# Side-chain swaps in a nanobody against a DUF3718 protein

The target is a DUF3718 domain-containing protein from Gammaproteobacteria.

Target sequence: MRFTACLMAAGLVAGSLTYSPSSHANVEQLVASMCDYVAADDKNRLRKKLKDARIKLRSVYDGVSCNGNSLLRTAMLADAQDVGVFLVKQLPRKSLSSAEADGQTVLQWAEAQGLANSAIAAEISSRAN

Starting nanobody, numbered sequentially along the chain: EVQVVESGGGLVQPGGSLRLSCAASGFTLSSIGWKLGWYRQAPGNQHERVAIIVRYDVAFYPDSVKGRFTISRDNAKNTGYLQMNSLKSEDTAVYYCAAIRSRGPDELYWGQGTQVTVSS

Here is the predicted structure of the unmutated complex.
Amino acid sequence: MRFTACLMAAGLVAGSLTYSPSSHANVEQLVASMCDYVAADDKNRLRKKLKDARIKLRSVYDGVSCNGNSLLRTAMLADAQDVGVFLVKQLPRKSLSSAEADGQTVLQWAEAQGLANSAIAAEISSRAN
Amino acid sequence: EVQVVESGGGLVQPGGSLRLSCAASGFTLSSIGWKLGWYRQAPGNQHERVAIIVRYDVAFYPDSVKGRFTISRDNAKNTGYLQMNSLKSEDTAVYYCAAIRSRGPDELYWGQGTQVTVSS
Repeated sequence: MRFTACLMAAGLVAGSLTYSPSSHANVEQLVASMCDYVAADDKNRLRKKLKDARIKLRSVYDGVSCNGNSLLRTAMLADAQDVGVFLVKQLPRKSLSSAEADGQTVLQWAEAQGLANSAIAAEISSRAN
Repeated sequence: EVQVVESGGGLVQPGGSLRLSCAASGFTLSSIGWKLGWYRQAPGNQHERVAIIVRYDVAFYPDSVKGRFTISRDNAKNTGYLQMNSLKSEDTAVYYCAAIRSRGPDELYWGQGTQVTVSS
């Protein structure tokens, strides 16, 4: 079965746009790379990818889905501590505390998944105080 | 001692399929702090990650193999798998599984590799 999680990120962006095949392929490649680097705890390649694309993480975070998971949830699933803390530090408090596509905040989801006891969850909690 | 051993490589025609296995020992694949990846290397190239599986069997793939390759694992057998479908000549490489220890910087423990050749 083909993963379409990265393409669903484009569909989750407020004010979803009709995509041409060319535009869709470029966005799909970017999202796939971001998901891959987060899962591999590769902060340096993620940072470089965003820099080369001239994209701020906060501007695309809500639109990225990695096999149905936000980038923060992906980092928690992968135990990607270095990338995960980097993501938390790059995001506004609103993104950290808002319900994601399934109606749960990242911390609510983490609690439900048994992942609340991680450095990433602690960093999010620290920012929310 | 952490070890992984690959098997299942071989010669296959374009459009064919292969299933690679990765037998792990010295650690538990499902343990917190461990993930499993499949990598490949063609002569003269650097390693390319083609799949990674993390907690709860969630998997990620680069665009070059997405939709054709599937990583999985059988935790009871402590074995990972890579199902490769719709193979292309570009997929010809030595395939490695790697146990990945995620405590601070990732540490990779490589197997010996298994050759996959896609040729008519």

All structures and outcomes here are computed predictions, and none has been confirmed by experiment.

## Design 1: F60T

How does F60T, in the binder's CDR2, affect the predicted thermodynamic favourability of binding?

Result: It goes down. A large aromatic ring gives way to a small polar side chain, but the binder cannot be placed reliably on the target with either, so no contact explains the drop. The starting design remains the running best.

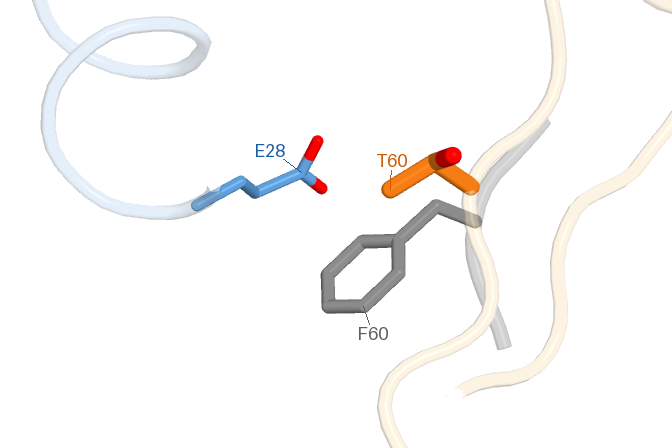
F60T near target E28, with the old binder laid onto the new pose, the old side chain in gray, the new in orange and the target's residue in blue. In every panel, a dashed line is a polar contact in that particular model; the text goes by what most predictions agree on, which may be fewer bonds.

## Design 2: V54I

Is the CDR2 variant V54I predicted to bind the target more tightly than the running best does?

Result: Yes, far more tightly. The binder, previously without a dependable pose, now settles with I54 against L77 and A78 in a target helix. Isoleucine keeps valine's branching and adds one carbon, which plausibly lets it reach this nonpolar patch. V54I is carried forward.

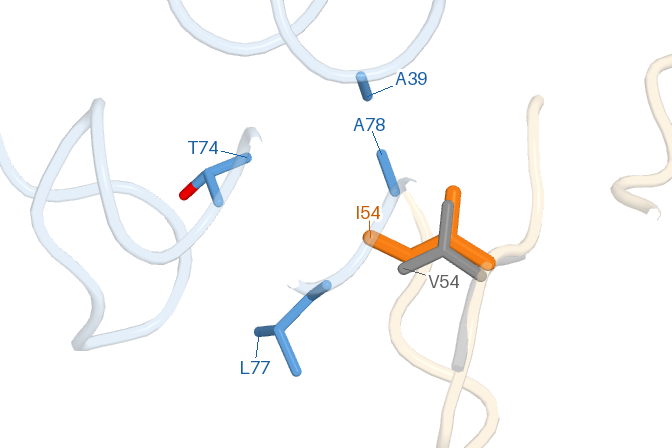
V54I with target A39, T74, L77 and A78.

## Design 3: V58S

If we swap in V58S, also in CDR2, does the modelled binder hold onto the target any differently?

Result: Yes, it is predicted to hold on better. V58 rests against the target loop residue N67, whereas S58 forms a hydrogen bond with it, and a hydroxyl probably suits that polar amide better than methyl groups do.

Elsewhere, the backbone of binder Y61 gains a hydrogen bond to target D36. Binder R55 loses its bond to the backbone of target M76, and binder D106 stops packing against target D41. The net gain may reflect all these adjustments. V58S joins V54I in the running best.

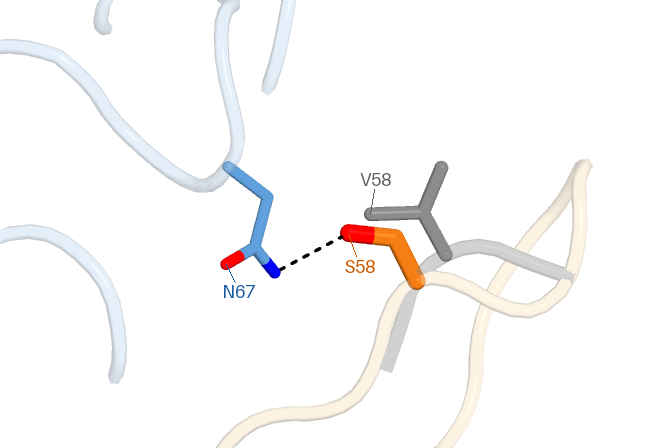
V58S beside target N67.

## Design 4: Y109W

What does Y109W, in CDR3, do to the computed favourability of binding?

Result: It goes down sharply. Binder Y109 has no consistent contact with the target, yet with tryptophan there the whole pose becomes uncertain. The contacts do not explain this, although the larger ring might disturb the shape of CDR3. Y109 stays.

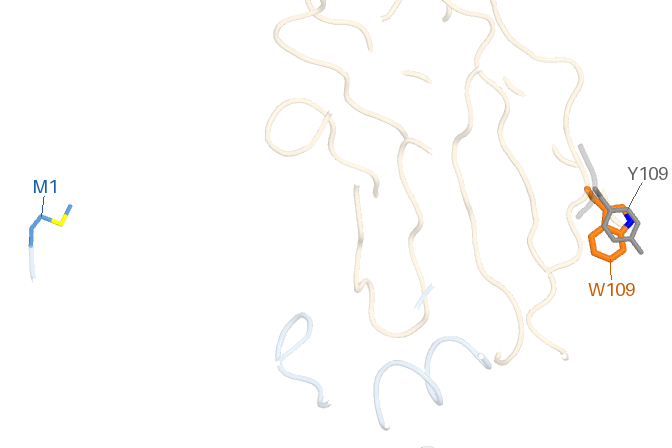
Y109W with target M1.

## Design 5: S102Y

Should we expect the CDR3 variant S102Y to bind more tightly than the running best?

Result: No, it is predicted to bind far less tightly. Binder S102 sits against the target loop residue D79, and the tyrosine variant has no reliable placement. Both side chains carry a hydroxyl, so the likely difficulty is fitting a bulky ring where a small residue approaches the target closely. S102 is retained.

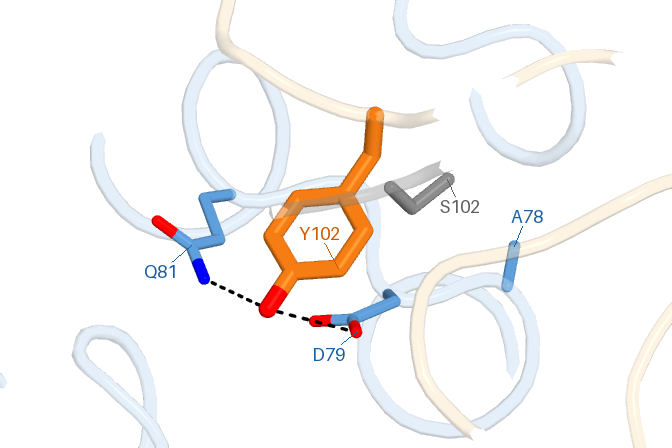
S102Y with target A78, D79 and Q81.

## Design 6: I54F

With I54F in CDR2, does the binder's predicted hold on the target change?

Result: Yes, it weakens greatly. I54 nestles against target L77 and A78, while F54 leaves the binding arrangement unresolved. Phenylalanine is also hydrophobic, which suggests that shape matters here: a broad, rigid ring may not fit where a branched aliphatic chain does. The running best keeps I54.

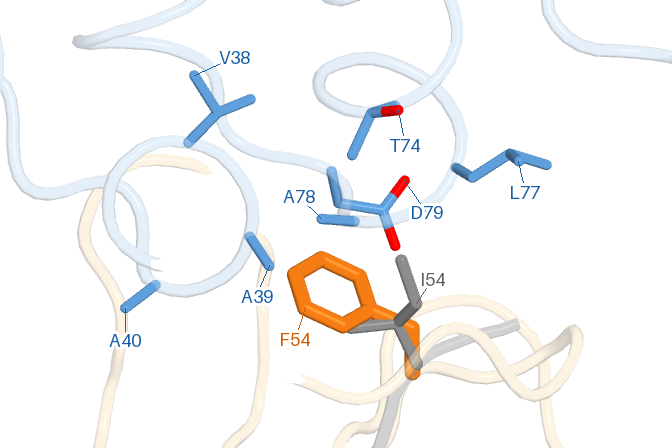
I54F laid onto the earlier design's pose, among target V38, A39, A40, T74, L77, A78 and D79.

## Design 7: R55G

How is the modelled favourability of binding affected by R55G in CDR2?

Result: It falls steeply. Binder R55 lies against target L77 and hydrogen-bonds to the backbone of target Q113. Glycine has no side chain for either task, and the variant lacks a trustworthy pose. The missing contacts are a likely cause, perhaps along with a more flexible loop. The swap is dropped.

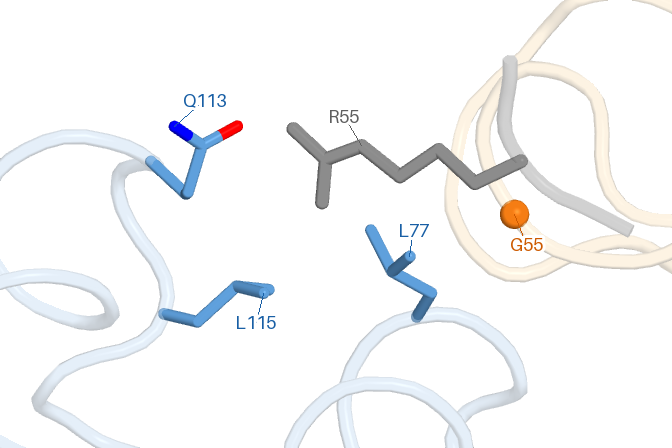
R55G laid onto the earlier design's pose, with target L77, Q113 and L115.

## Design 8: R55A

Is R55A, at the same CDR2 position, predicted to bind more tightly than the running best?

Result: No, far less tightly. Alanine restrains the backbone more than glycine does, yet the pose is again uncertain, so flexibility alone is an unlikely explanation. Both swaps probably suffer from losing arginine's long chain against target L77 and its reach to the backbone of target Q113. R55 stays.

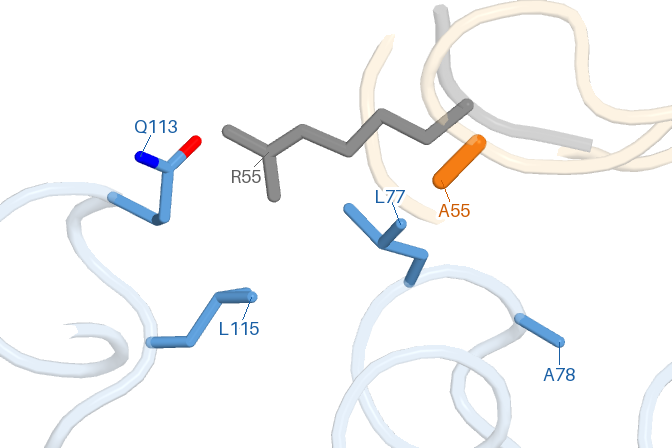
R55A laid onto the earlier design's pose, with target L77, A78, Q113 and L115.

## Design 9: A59V

If we swap in A59V in CDR2, is the binder expected to hold on any differently?

Result: Yes, it loses much of its predicted hold. A59 hydrogen-bonds through its backbone to target N67, and with valine no dependable pose emerges. Valine has the same backbone groups, so the effect may be indirect, with extra bulk keeping this stretch of CDR2 from lining up with the target. A59 is kept.

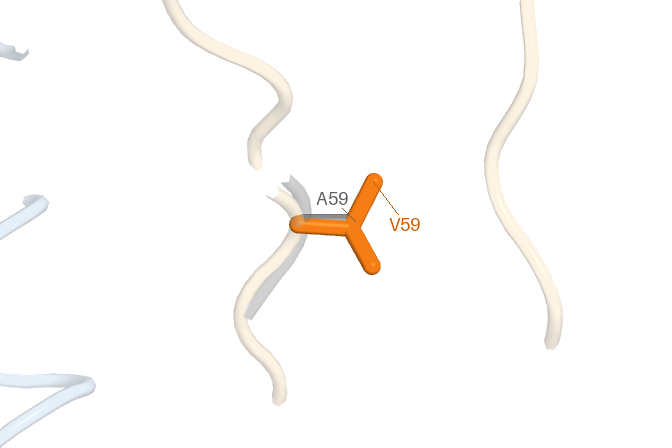
A59V, with no target residue close enough to be drawn.

## Design 10: L108W

What happens to the predicted favourability of binding with L108W in CDR3?

Result: It drops a long way. Binder L108 makes no lasting contact with the target, so no lost interaction accounts for the variant's uncertain placement. The large indole ring could alter how CDR3 folds against the nanobody, but that is conjecture. The running best is unchanged.

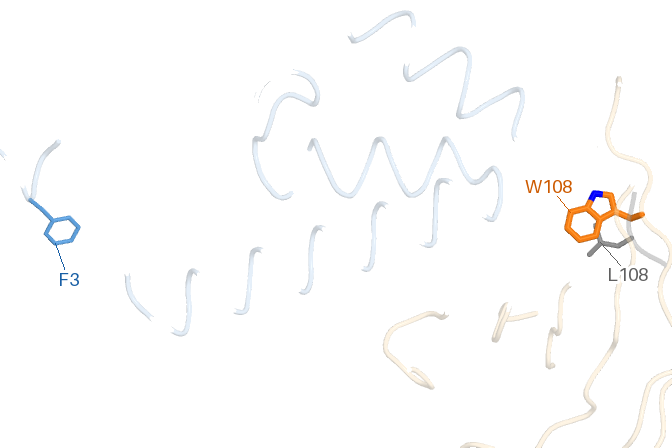
L108W with target F3.

## Design 11: I54M

Does the CDR2 variant I54M bind more tightly than the running best in the prediction?

Result: No, far less tightly. The packing of I54 against target L77 and A78 gives way to an unresolved pose. Methionine is nonpolar too, but longer, unbranched and more flexible. With valine and phenylalanine also faring poorly, this site appears to need both the size and the shape of isoleucine, which stays.

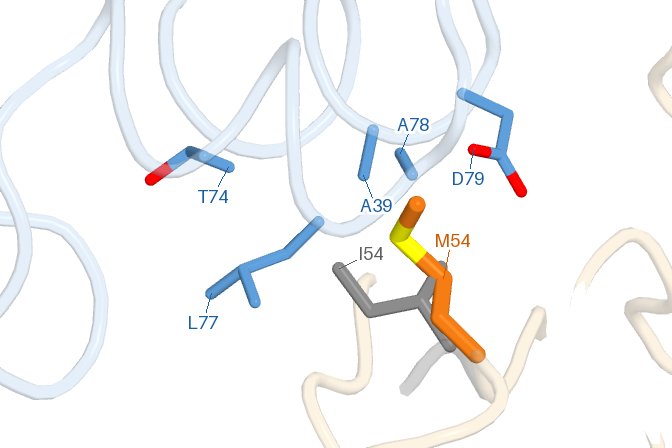
I54M laid onto the earlier design's pose, with target A39, T74, L77, A78 and D79.

## Design 12: Y61F

Does swapping in Y61F, in CDR2, alter the binder's computed hold on the target?

Result: Yes, it becomes much weaker, and the binder can no longer be placed with confidence. Y61 bonds to target D36 through its backbone, whereas the swap removes only the side-chain hydroxyl. That contact therefore does not explain the loss, though the hydroxyl might support the binder's own structure. Y61 is retained.

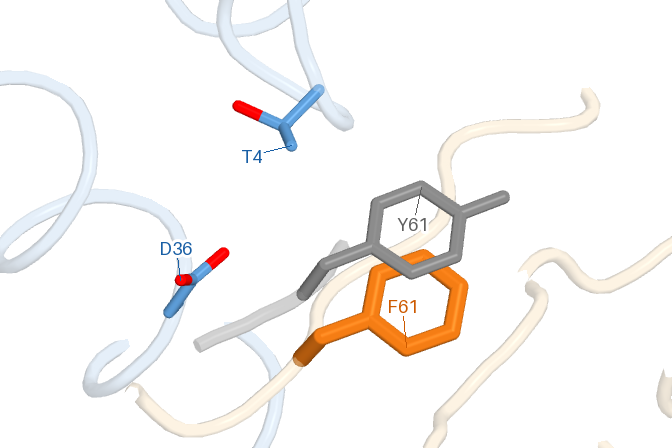
Y61F with target T4 and D36.

## Design 13: L108E

How does L108E, in CDR3, affect the predicted thermodynamic favourability of binding?

Result: It is essentially unaffected. Neither leucine nor glutamate engages the target steadily. A close approach between the negative charges of binder D106 and target D41 disappears, without clear benefit. Since position 108 accepts glutamate but not tryptophan, bulk may matter more here than polarity. The running best keeps L108.

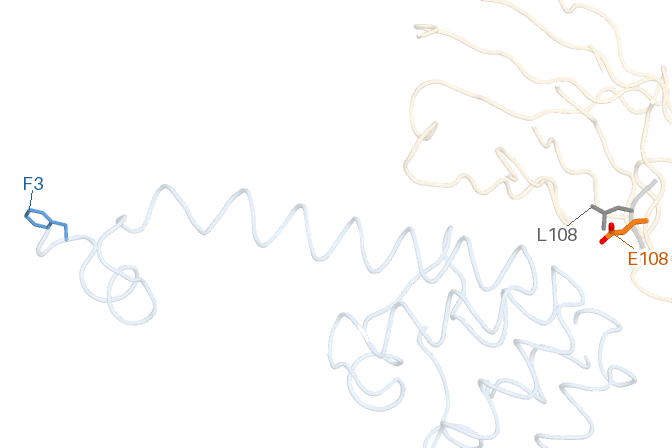
L108E with target F3.

## Design 14: A59L

Is the CDR2 variant A59L expected to bind more tightly than the running best?

Result: No, far less tightly. The pose in which A59 makes its backbone hydrogen bond to target N67 is no longer reliably predicted. Leucine and valine branch at different points but share this outcome, which suggests that position 59 has little room for a larger side chain. Alanine stays.

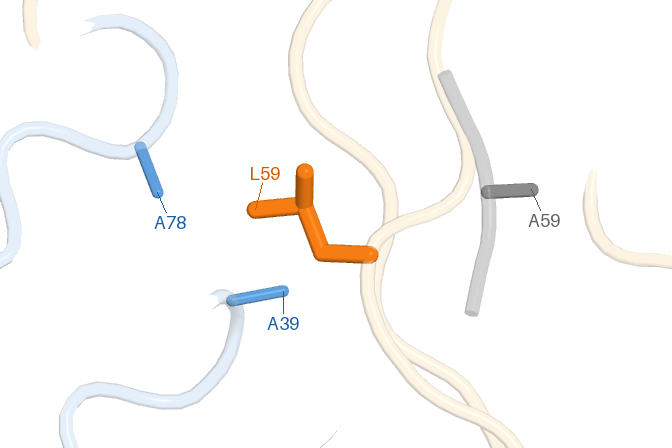
A59L laid onto the earlier design's pose, with target A39 and A78.

## Design 15: G33R

If we swap in G33R in CDR1, does the modelled binder hold onto the target any differently?

Result: Yes, it is predicted to hold on better. G33 only grazes target D79, whereas R33 lies against it and forms a salt bridge. A long, positively charged side chain is a natural partner for this acidic loop residue and probably drives the gain.

Other new contacts may help: binder I32 meets target L115, binder S102 hydrogen-bonds to the backbone of target D79, and binder D106 again touches target D41. G33R is carried forward with V54I and V58S.

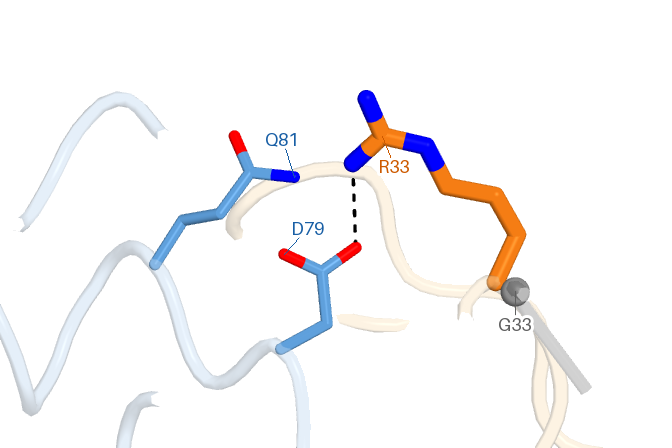
G33R with target D79 and Q81.

## Design 16: F60I

How does the computed favourability of binding respond to F60I in CDR2?

Result: It falls sharply. Binder F60 spans a broad target patch formed by the helical residues C35, D36, A39 and T74 and the loop residues C66 and N67. With isoleucine, the binder has no settled position. The smaller, branched side chain is hydrophobic but probably cannot cover this surface as a flat ring does. F60 stays.

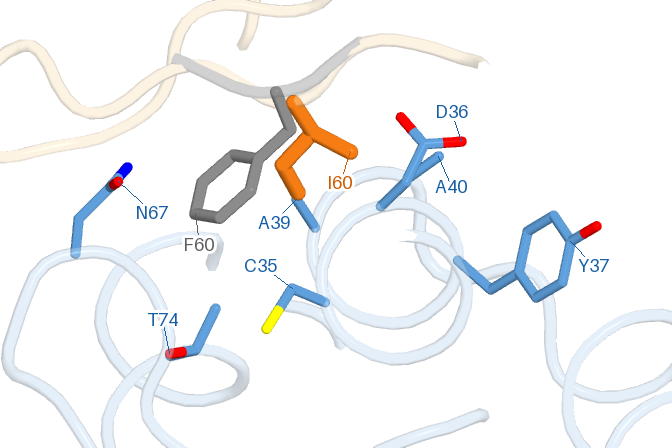
F60I laid onto the earlier design's pose, among target C35, D36, Y37, A39, A40, N67 and T74.

## Design 17: S58G

Is the CDR2 variant S58G predicted to bind more tightly than the running best?

Result: No, far less tightly. The hydrogen bond from S58 to target N67 disappears, and glycine makes no stable contact in its place. The pose shifts, parting binder F60 from target N67 and binder D106 from target D41. Valine can touch N67 and serine can bond to it, so the hydroxyl plausibly helps anchor CDR2. S58 is kept.

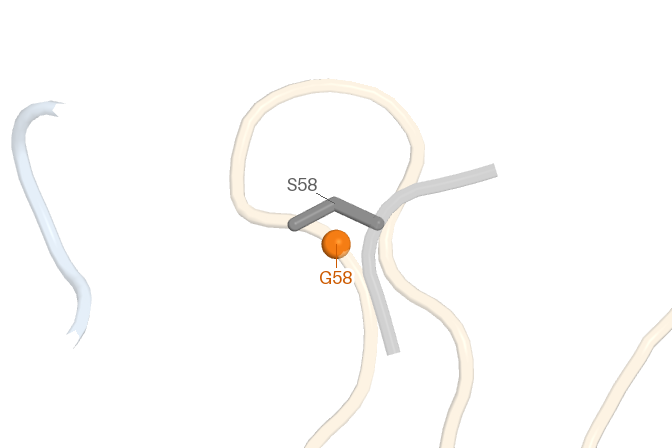
S58G with the old binder laid onto the new pose and no target residue close enough to be drawn.

## Design 18: F60A

With F60A in CDR2, does the binder's predicted hold on the target change?

Result: Yes, much of it is lost. Alanine removes the ring that lies against target C35, D36, A39, C66, N67 and T74, and no reliable pose remains. Threonine, isoleucine and alanine all fare worse than phenylalanine, consistent with a need for a large aromatic surface here. The swap is not kept.

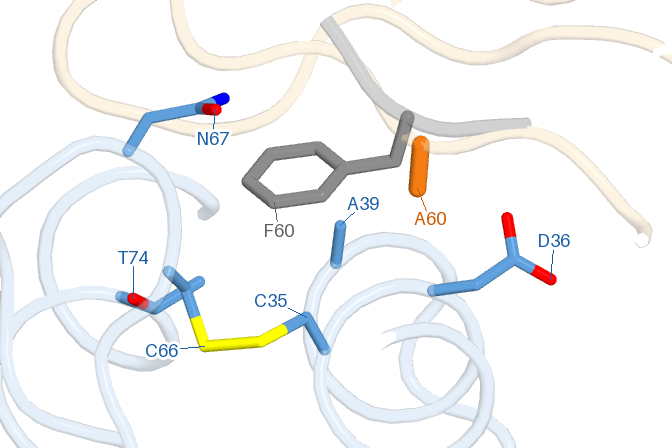
F60A laid onto the earlier design's pose, among target C35, D36, A39, C66, N67 and T74.

## What the target wants from a binder

The best overall is design 15, V54I/V58S/G33R relative to the start. It is predicted to bind far better than the starting nanobody, and its interface is modelled with confidence.

Its sequence: EVQVVESGGGLVQPGGSLRLSCAASGFTLSSIRWKLGWYRQAPGNQHERVAIIIRYDSAFYPDSVKGRFTISRDNAKNTGYLQMNSLKSEDTAVYYCAAIRSRGPDELYWGQGTQVTVSS

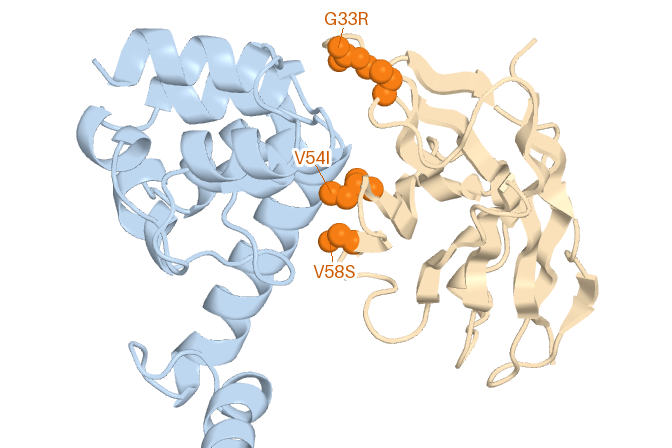
The whole final complex, with the target in pale blue, the binder in pale orange and the side chains that differ from the start as orange spheres.

The predictions favour an interface built around CDR2, with closely fitted hydrophobic side chains: isoleucine at 54 against target L77 and A78, and phenylalanine at 60 across the patch around target C35 and C66. Between them, they favour arginine at 55 to reach target L77 and Q113, serine at 58 to hydrogen-bond with target N67, and a small alanine at 59, whose backbone bonds to that same residue. Around target D79, they favour a positively charged arginine at binder position 33 and a small serine at 102.

Other modelled contacts are untested by swaps. Binder K35 bonds to the backbones of target A39 and A78, and framework R49 forms a salt bridge with target D36. Binder I52 rests on target A39 and A40, binder Y56 engages target L77 and Q113, and binder I32 meets target L115. Binder D106 touches target D41 despite their like charges.

The predictions argue against shrinking binder residues 55 or 60, removing the side chain at 58, enlarging 59 or 102, and treating hydrophobic residues at 54 as interchangeable. They also disfavour tryptophan at 108 or 109 and loss of the Y61 hydroxyl, so a side chain without a steady target contact is not necessarily free to change.